Interviewer: The target is a DapH/DapD/GlmU-related protein from an uncultured Eubacterium species.

Target sequence: MLPHGIKGVHISKNAVIGKGCTIFHHCTIGSNTFGDSKHTGSPIIGDNVFIGAGAIIIGGIRIGDNVRIGAGCIVSDDIPDNATVVMPKPVVIEHSSYRCNKYKLIK

Starting minibinder: SPNYYVVKDDNISDEIMILMLEPEKRYLKMMGNEEGAKIIQLVIQKIKEGKIDVKKDADKIFMIIYYAHQGQYEEALKILESI

Predicted structure:
Amino acid sequence: MLPHGIKGVHISKNAVIGKGCTIFHHCTIGSNTFGDSKHTGSPIIGDNVFIGAGAIIIGGIRIGDNVRIGAGCIVSDDIPDNATVVMPKPVVIEHSSYRCNKYKLIK
Amino acid sequence: SPNYYVVKDDNISDEIMILMLEPEKRYLKMMGNEEGAKIIQLVIQKIKEGKIDVKKDADKIFMIIYYAHQGQYEEALKILESI
Repeated sequence: MLPHGIKGVHISKNAVIGKGCTIFHHCTIGSNTFGDSKHTGSPIIGDNVFIGAGAIIIGGIRIGDNVRIGAGCIVSDDIPDNATVVMPKPVVIEHSSYRCNKYKLIK
Repeated sequence: SPNYYVVKDDNISDEIMILMLEPEKRYLKMMGNEEGAKIIQLVIQKIKEGKIDVKKDADKIFMIIYYAHQGQYEEALKILESI
């Protein structure tokens, strides 16, 4: 199921996706071909999986049945059946003074 | 420690459900879907007020997310009223 059509969704041809899955826009379901990885190959995704907007699922991993993956999660390890995957809130560290993100060395 | 939490369905809490909902709200706003984002915020507020049993009503919450993304706001609000 592609709620926004195919816009911004990239799925590896070797990925396996079960029945009843919902995949939101800007998701990537991709292979990992690097030889030094524990999870080379393409993902195998079970039935009834919810994949939130912008989520990334990479490598020859198993995503179990009835899994819910939160928006923006980057998943590169197996997920058991009947689980919810979420990211913690980002940490915001405030600065009291100007910082420059344009660096030039004057020589 | 992993960069994400993996939470079995029996252990879903208000805090975990809000961590699921907040990014979807922000994504809807980014895509210009302000009404969808407002509906997700209503769900978050009801959870904070103790008016939603997140374990019992999880499936309905995810249906609300789906309908909000689709622009089917009346359907999303009907589901919210049923909680």

Designer: All structures and binding effects here are computed estimates, untested by experiment.

Interviewer: The first step is P23→W + Q70→F. Binder P23 touches target A71, while binder Q70 meets target P3 and hydrogen-bonds to its backbone. Is the variant a stronger or weaker candidate?

Designer: Stronger, the predictions say, so it becomes the current lead. W23 lies against target M87, P88 and P90, hydrogen-bonding to the backbone of the first two. F70 contacts target P3, H4, F24 and H25. Both rings probably bury more surface, though this step can't divide the credit.

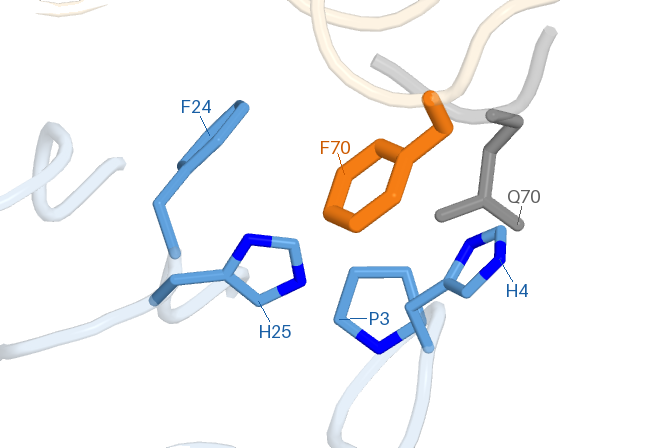
Q70→F beside target P3, H4, F24 and H25, with the old side chain gray, the new one orange and target residues blue. Here and below, any dashes link polar atoms that lie close in one sampled model; the discussion ignores those that don't recur across predictions.

Interviewer: Binder D59 forms a salt bridge with target R68, and F70 has those ring contacts. Should we expect improvement from D59→E + F70→T?

Designer: No, expect a decline, so the lead stands. E59 only grazes target R68, and T70 keeps just target P3. Either loss could be responsible, even though binder D9 picks up a bridge to R68.

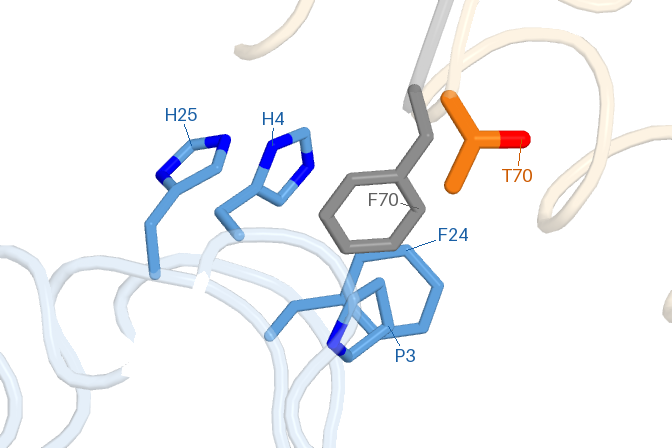
F70→T with target P3, H4, F24 and H25.

Interviewer: Binder Y66 rests on target P3, T22 and F24. Which way does affinity move with Y66→Q?

Designer: Downward, in the model. Q66 touches target F24 and F50 but leaves P3 and T22. A flexible amide probably covers this patch less well than a ring.

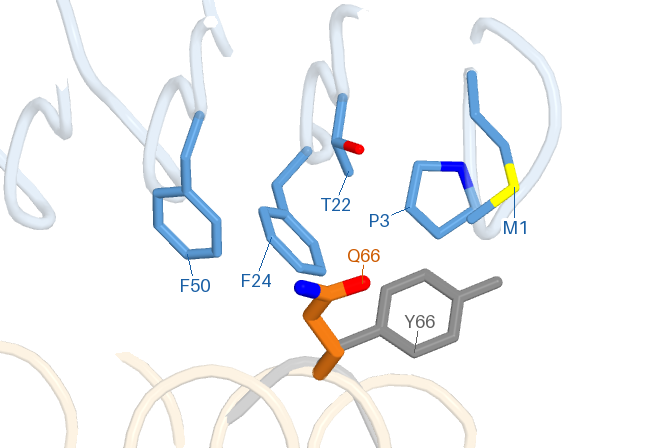
Y66→Q with target M1, P3, T22, F24 and F50.

Interviewer: Is I65→M + Y66→E favourable? Binder I65 sits against target F50, and Y66 against target P3, T22 and F24.

Designer: It's predicted to be unfavourable. M65 loses target F50 and merely brushes F24, while E66 keeps T22 and F24. Lost packing or a charge beside nonpolar surface could explain it.

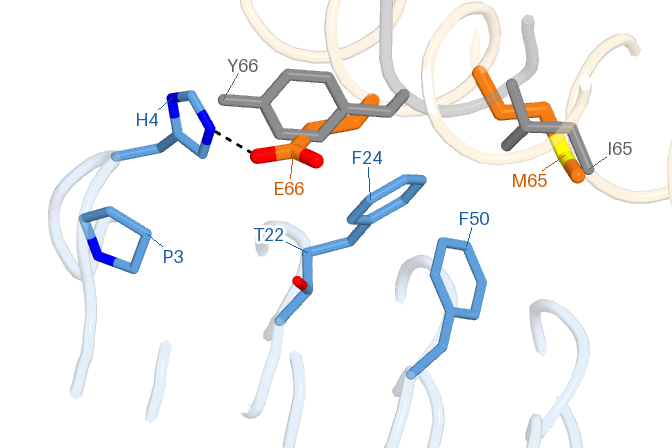
I65→M + Y66→E with target P3, H4, T22, F24 and F50.

Interviewer: In the current lead, binder H69 contacts target F24. How would H69→F change the interaction?

Designer: It's expected to strengthen it, and the mutation joins the lead. F69 keeps target F24 and adds A53. A fully nonpolar ring plausibly suits those two hydrophobic side chains better than histidine does.

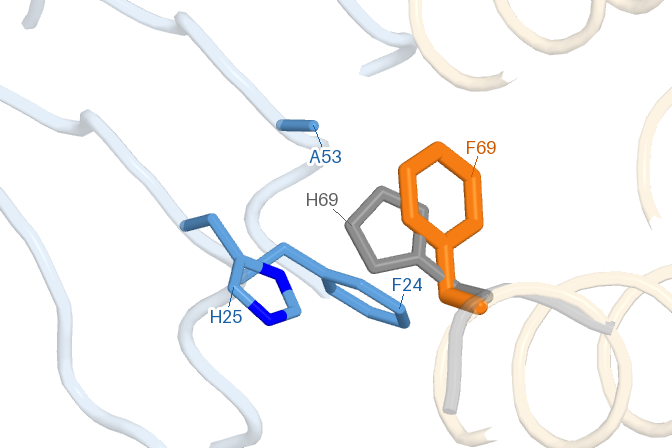
H69→F with target F24, H25 and A53.

Interviewer: With F69 in place, binder Y66 touches target T22 and F24. Would Y66→Q now bind more weakly or more strongly than the current lead?

Designer: More weakly, by prediction. Q66 retains only target F24. Glutamine falls short in both backgrounds, which suggests the tyrosine's broad face matters.

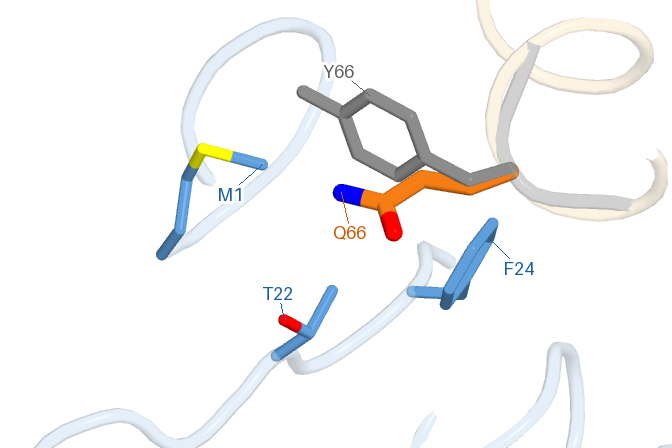
Y66→Q with target M1, T22 and F24.

Interviewer: Binder E24 touches target A71 and hydrogen-bonds to its backbone, while binder D59 pairs with target R68. Does E24→M + D59→A make a stronger or weaker candidate?

Designer: A far weaker one, computationally. The model finds no reliable binding arrangement, so there are no new contacts to describe. Neither replacement side chain can make the original polar interaction, but which matters more is unresolved.

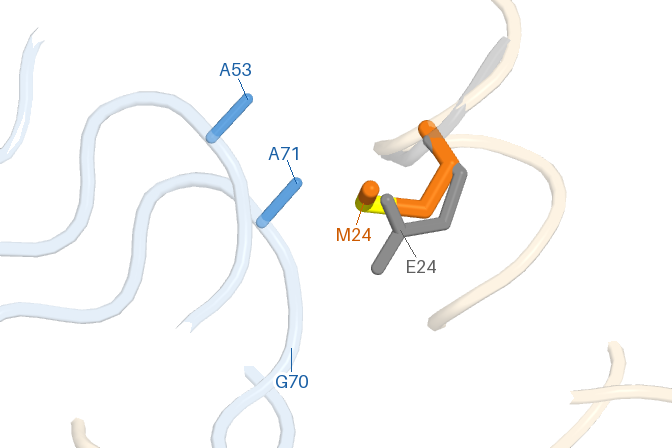
E24→M, laid onto the earlier design's pose, with target A53, G70 and A71.

Interviewer: Binder F69 lies on target F24 and A53. If we introduce F69→R, should the binder improve?

Designer: No, expect a steep decline. The variant's placement on the target is too uncertain to read contacts from. Presumably a charged side chain is costly to bury in this hydrophobic spot.

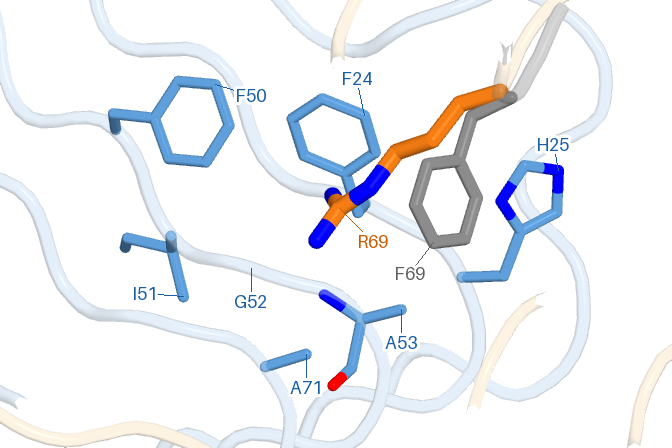
F69→R, laid onto the earlier design's pose, with target F24, H25, F50, I51, G52, A53 and A71.

Interviewer: Binder F62 packs against target F50 and R68. Where does affinity go with F62→R?

Designer: Sharply downward, the model says. R62 still touches target F50, but brings a positive charge close to target R68. Repulsion, along with the missing ring, is the likely cause.

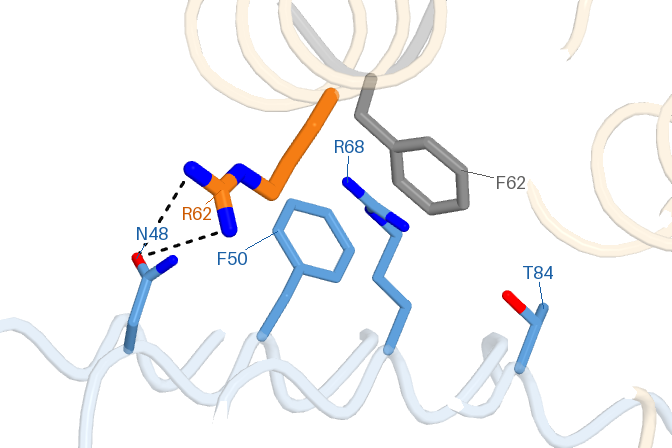
F62→R with target N48, F50, R68 and T84.

Interviewer: Binder V7 pairs backbone to backbone with target T84, and F69 contacts target F24 and A53. Is V7→I + F69→W a favourable change?

Designer: Unfavourable, as modelled. I7 preserves the pairing, and W69 keeps both contacts while adding target H25, so the contacts don't explain the decline. Either larger side chain might fit less comfortably.

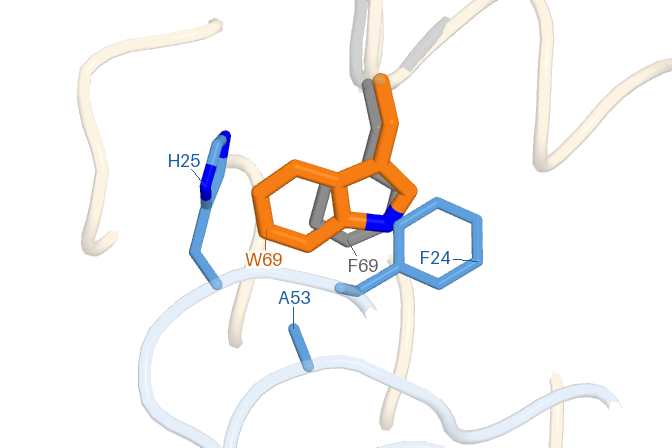
F69→W with target F24, H25 and A53.

Interviewer: Binder M20 touches target G70 and V86. What would M20→L do to the interaction?

Designer: Little or nothing is predicted, and the lead keeps methionine. L20 touches the same target residues, so a similarly sized hydrophobic side chain seems to serve equally well.

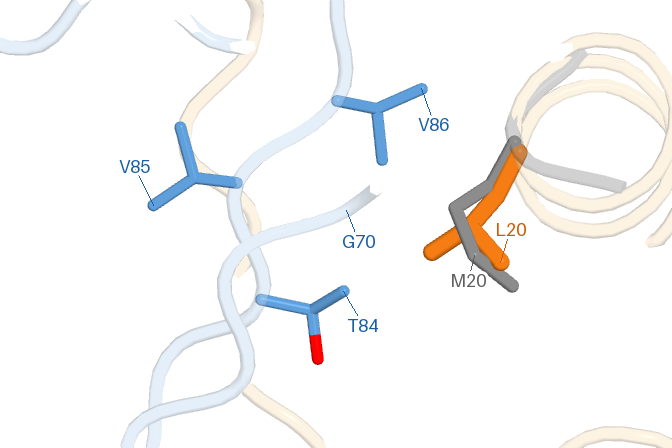
M20→L with target G70, T84, V85 and V86.

Interviewer: Binder F70 now covers target P3, F24 and H25. Would F70→M bind more weakly or more strongly?

Designer: More weakly, the prediction says. M70 reaches only target P3, as threonine did. Being hydrophobic apparently isn't enough, and the ring seems necessary to reach target F24 and H25.

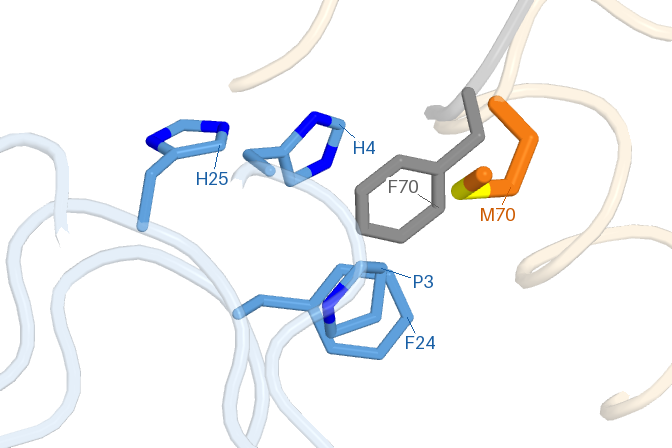
F70→M with target P3, H4, F24 and H25.

Interviewer: Is F69→V, replacing the binder ring that meets target F24 and A53, a stronger or weaker candidate?

Designer: Much weaker, in the model. V69 keeps target F24 but loses A53. Valine is probably too short to fill the space, so size appears to matter here as well as polarity.

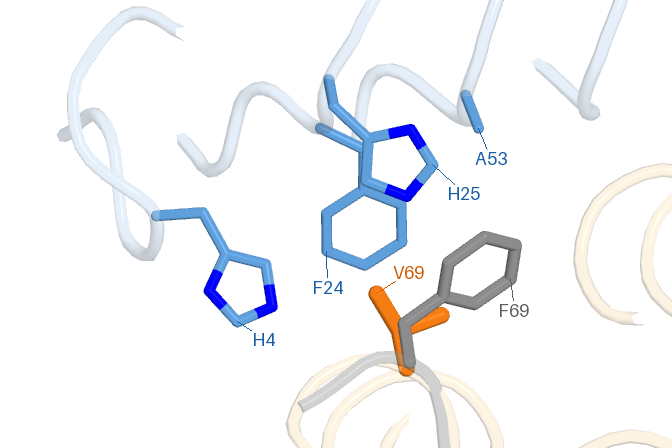
F69→V with target H4, F24, H25 and A53.

Interviewer: Binder K8 hydrogen-bonds to the backbone of target D81. Should we expect K8→E to help?

Designer: Expect no meaningful change, so lysine stays. E8 loses that bond and only skims target P80, N82 and A83. Neither the bond nor the charge seems to count for much.

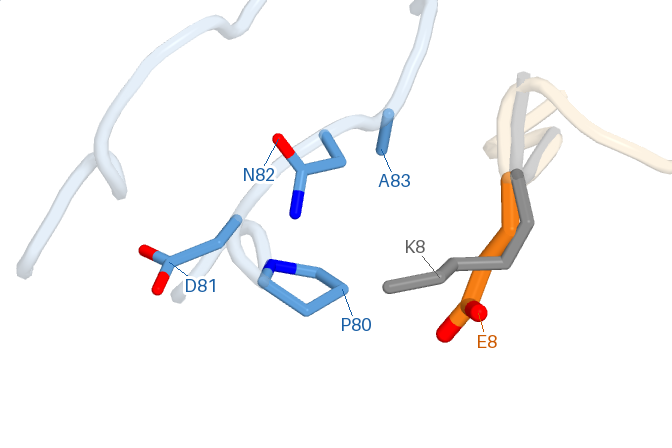
K8→E with target P80, D81, N82 and A83.

Interviewer: Binder A58 makes only glancing contact with target R68. Which direction does affinity take with A58→I?

Designer: Upward, by prediction, making this the current lead. I58 still hardly reaches target R68, so its own contacts don't explain the gain. Elsewhere, binder D10 gains a salt bridge to R68, and binder Y4 and K8 meet target I79 and P80 respectively, while a few nearby contacts disappear. The effect may be indirect, through the binder's own packing.

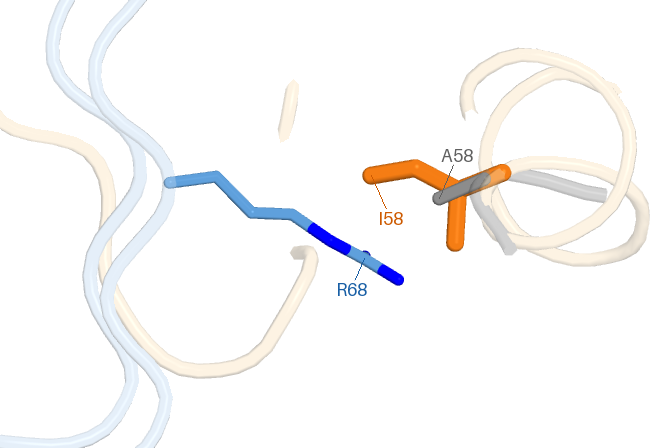
A58→I with target R68.

Interviewer: Binder Y5 pairs with the backbone of target V86 and rests on V86 and P88, while binder N11 has no consistent target contact. Is Y5→L + N11→D favourable?

Designer: It's computed to be unfavourable, so the lead is unchanged. L5 keeps the backbone pairing but loses the packing, and D11 makes no lasting contact either. Binder D9 replaces D10 in bridging to target R68. The missing ring is a plausible cause, but neither mutation is tried alone.

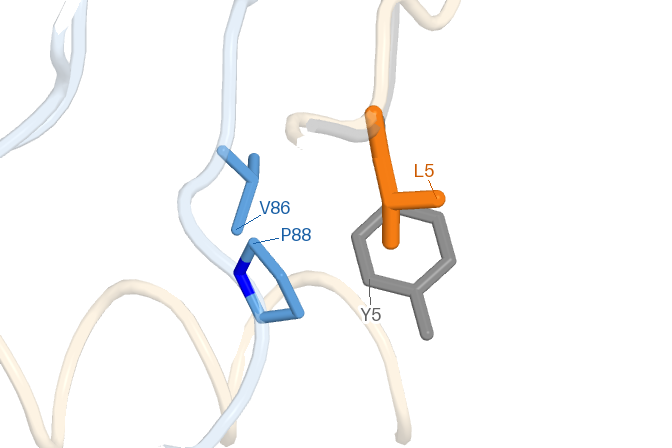
Y5→L with target V86 and P88.

Interviewer: Which design comes out best overall?

Designer: The one carrying P23→W + A58→I + H69→F + Q70→F. It's predicted to bind far better than the start, with a confidently modelled interface.

Final sequence: SPNYYVVKDDNISDEIMILMLEWEKRYLKMMGNEEGAKIIQLVIQKIKEGKIDVKKDIDKIFMIIYYAFFGQYEEALKILESI

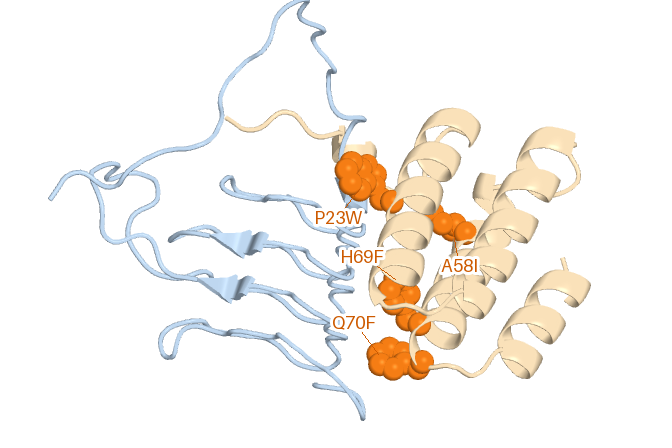
The final complex, with the target pale blue, the binder pale orange and side chains that differ from the start as orange spheres.

Interviewer: What does this target want from a binder?

Designer: The predictions favour an aromatic face on the binder's third helix: F62 against target F50 and R68, Y66 against T22 and F24, F69 against F24 and A53, and F70 against P3, F24 and H25. Isoleucine is preferred to alanine at binder position 58.

The modelled interface also rests on a binder strand, with Y5 and V7 pairing to target V86 and T84. On the first helix, binder W23 covers target M87, P88 and P90, and position 20 accepts methionine or leucine. Binder E24 bonds to target A71, and the acidic D10 and D59 meet target R68. These look worth keeping, though their individual contributions aren't isolated.

The predictions argue against smaller or more flexible replacements for the third helix's rings, and against removing binder E24 and D59 together. The substitutions most clearly to avoid are arginine or valine at binder position 69, and arginine at 62, where its charge faces target R68.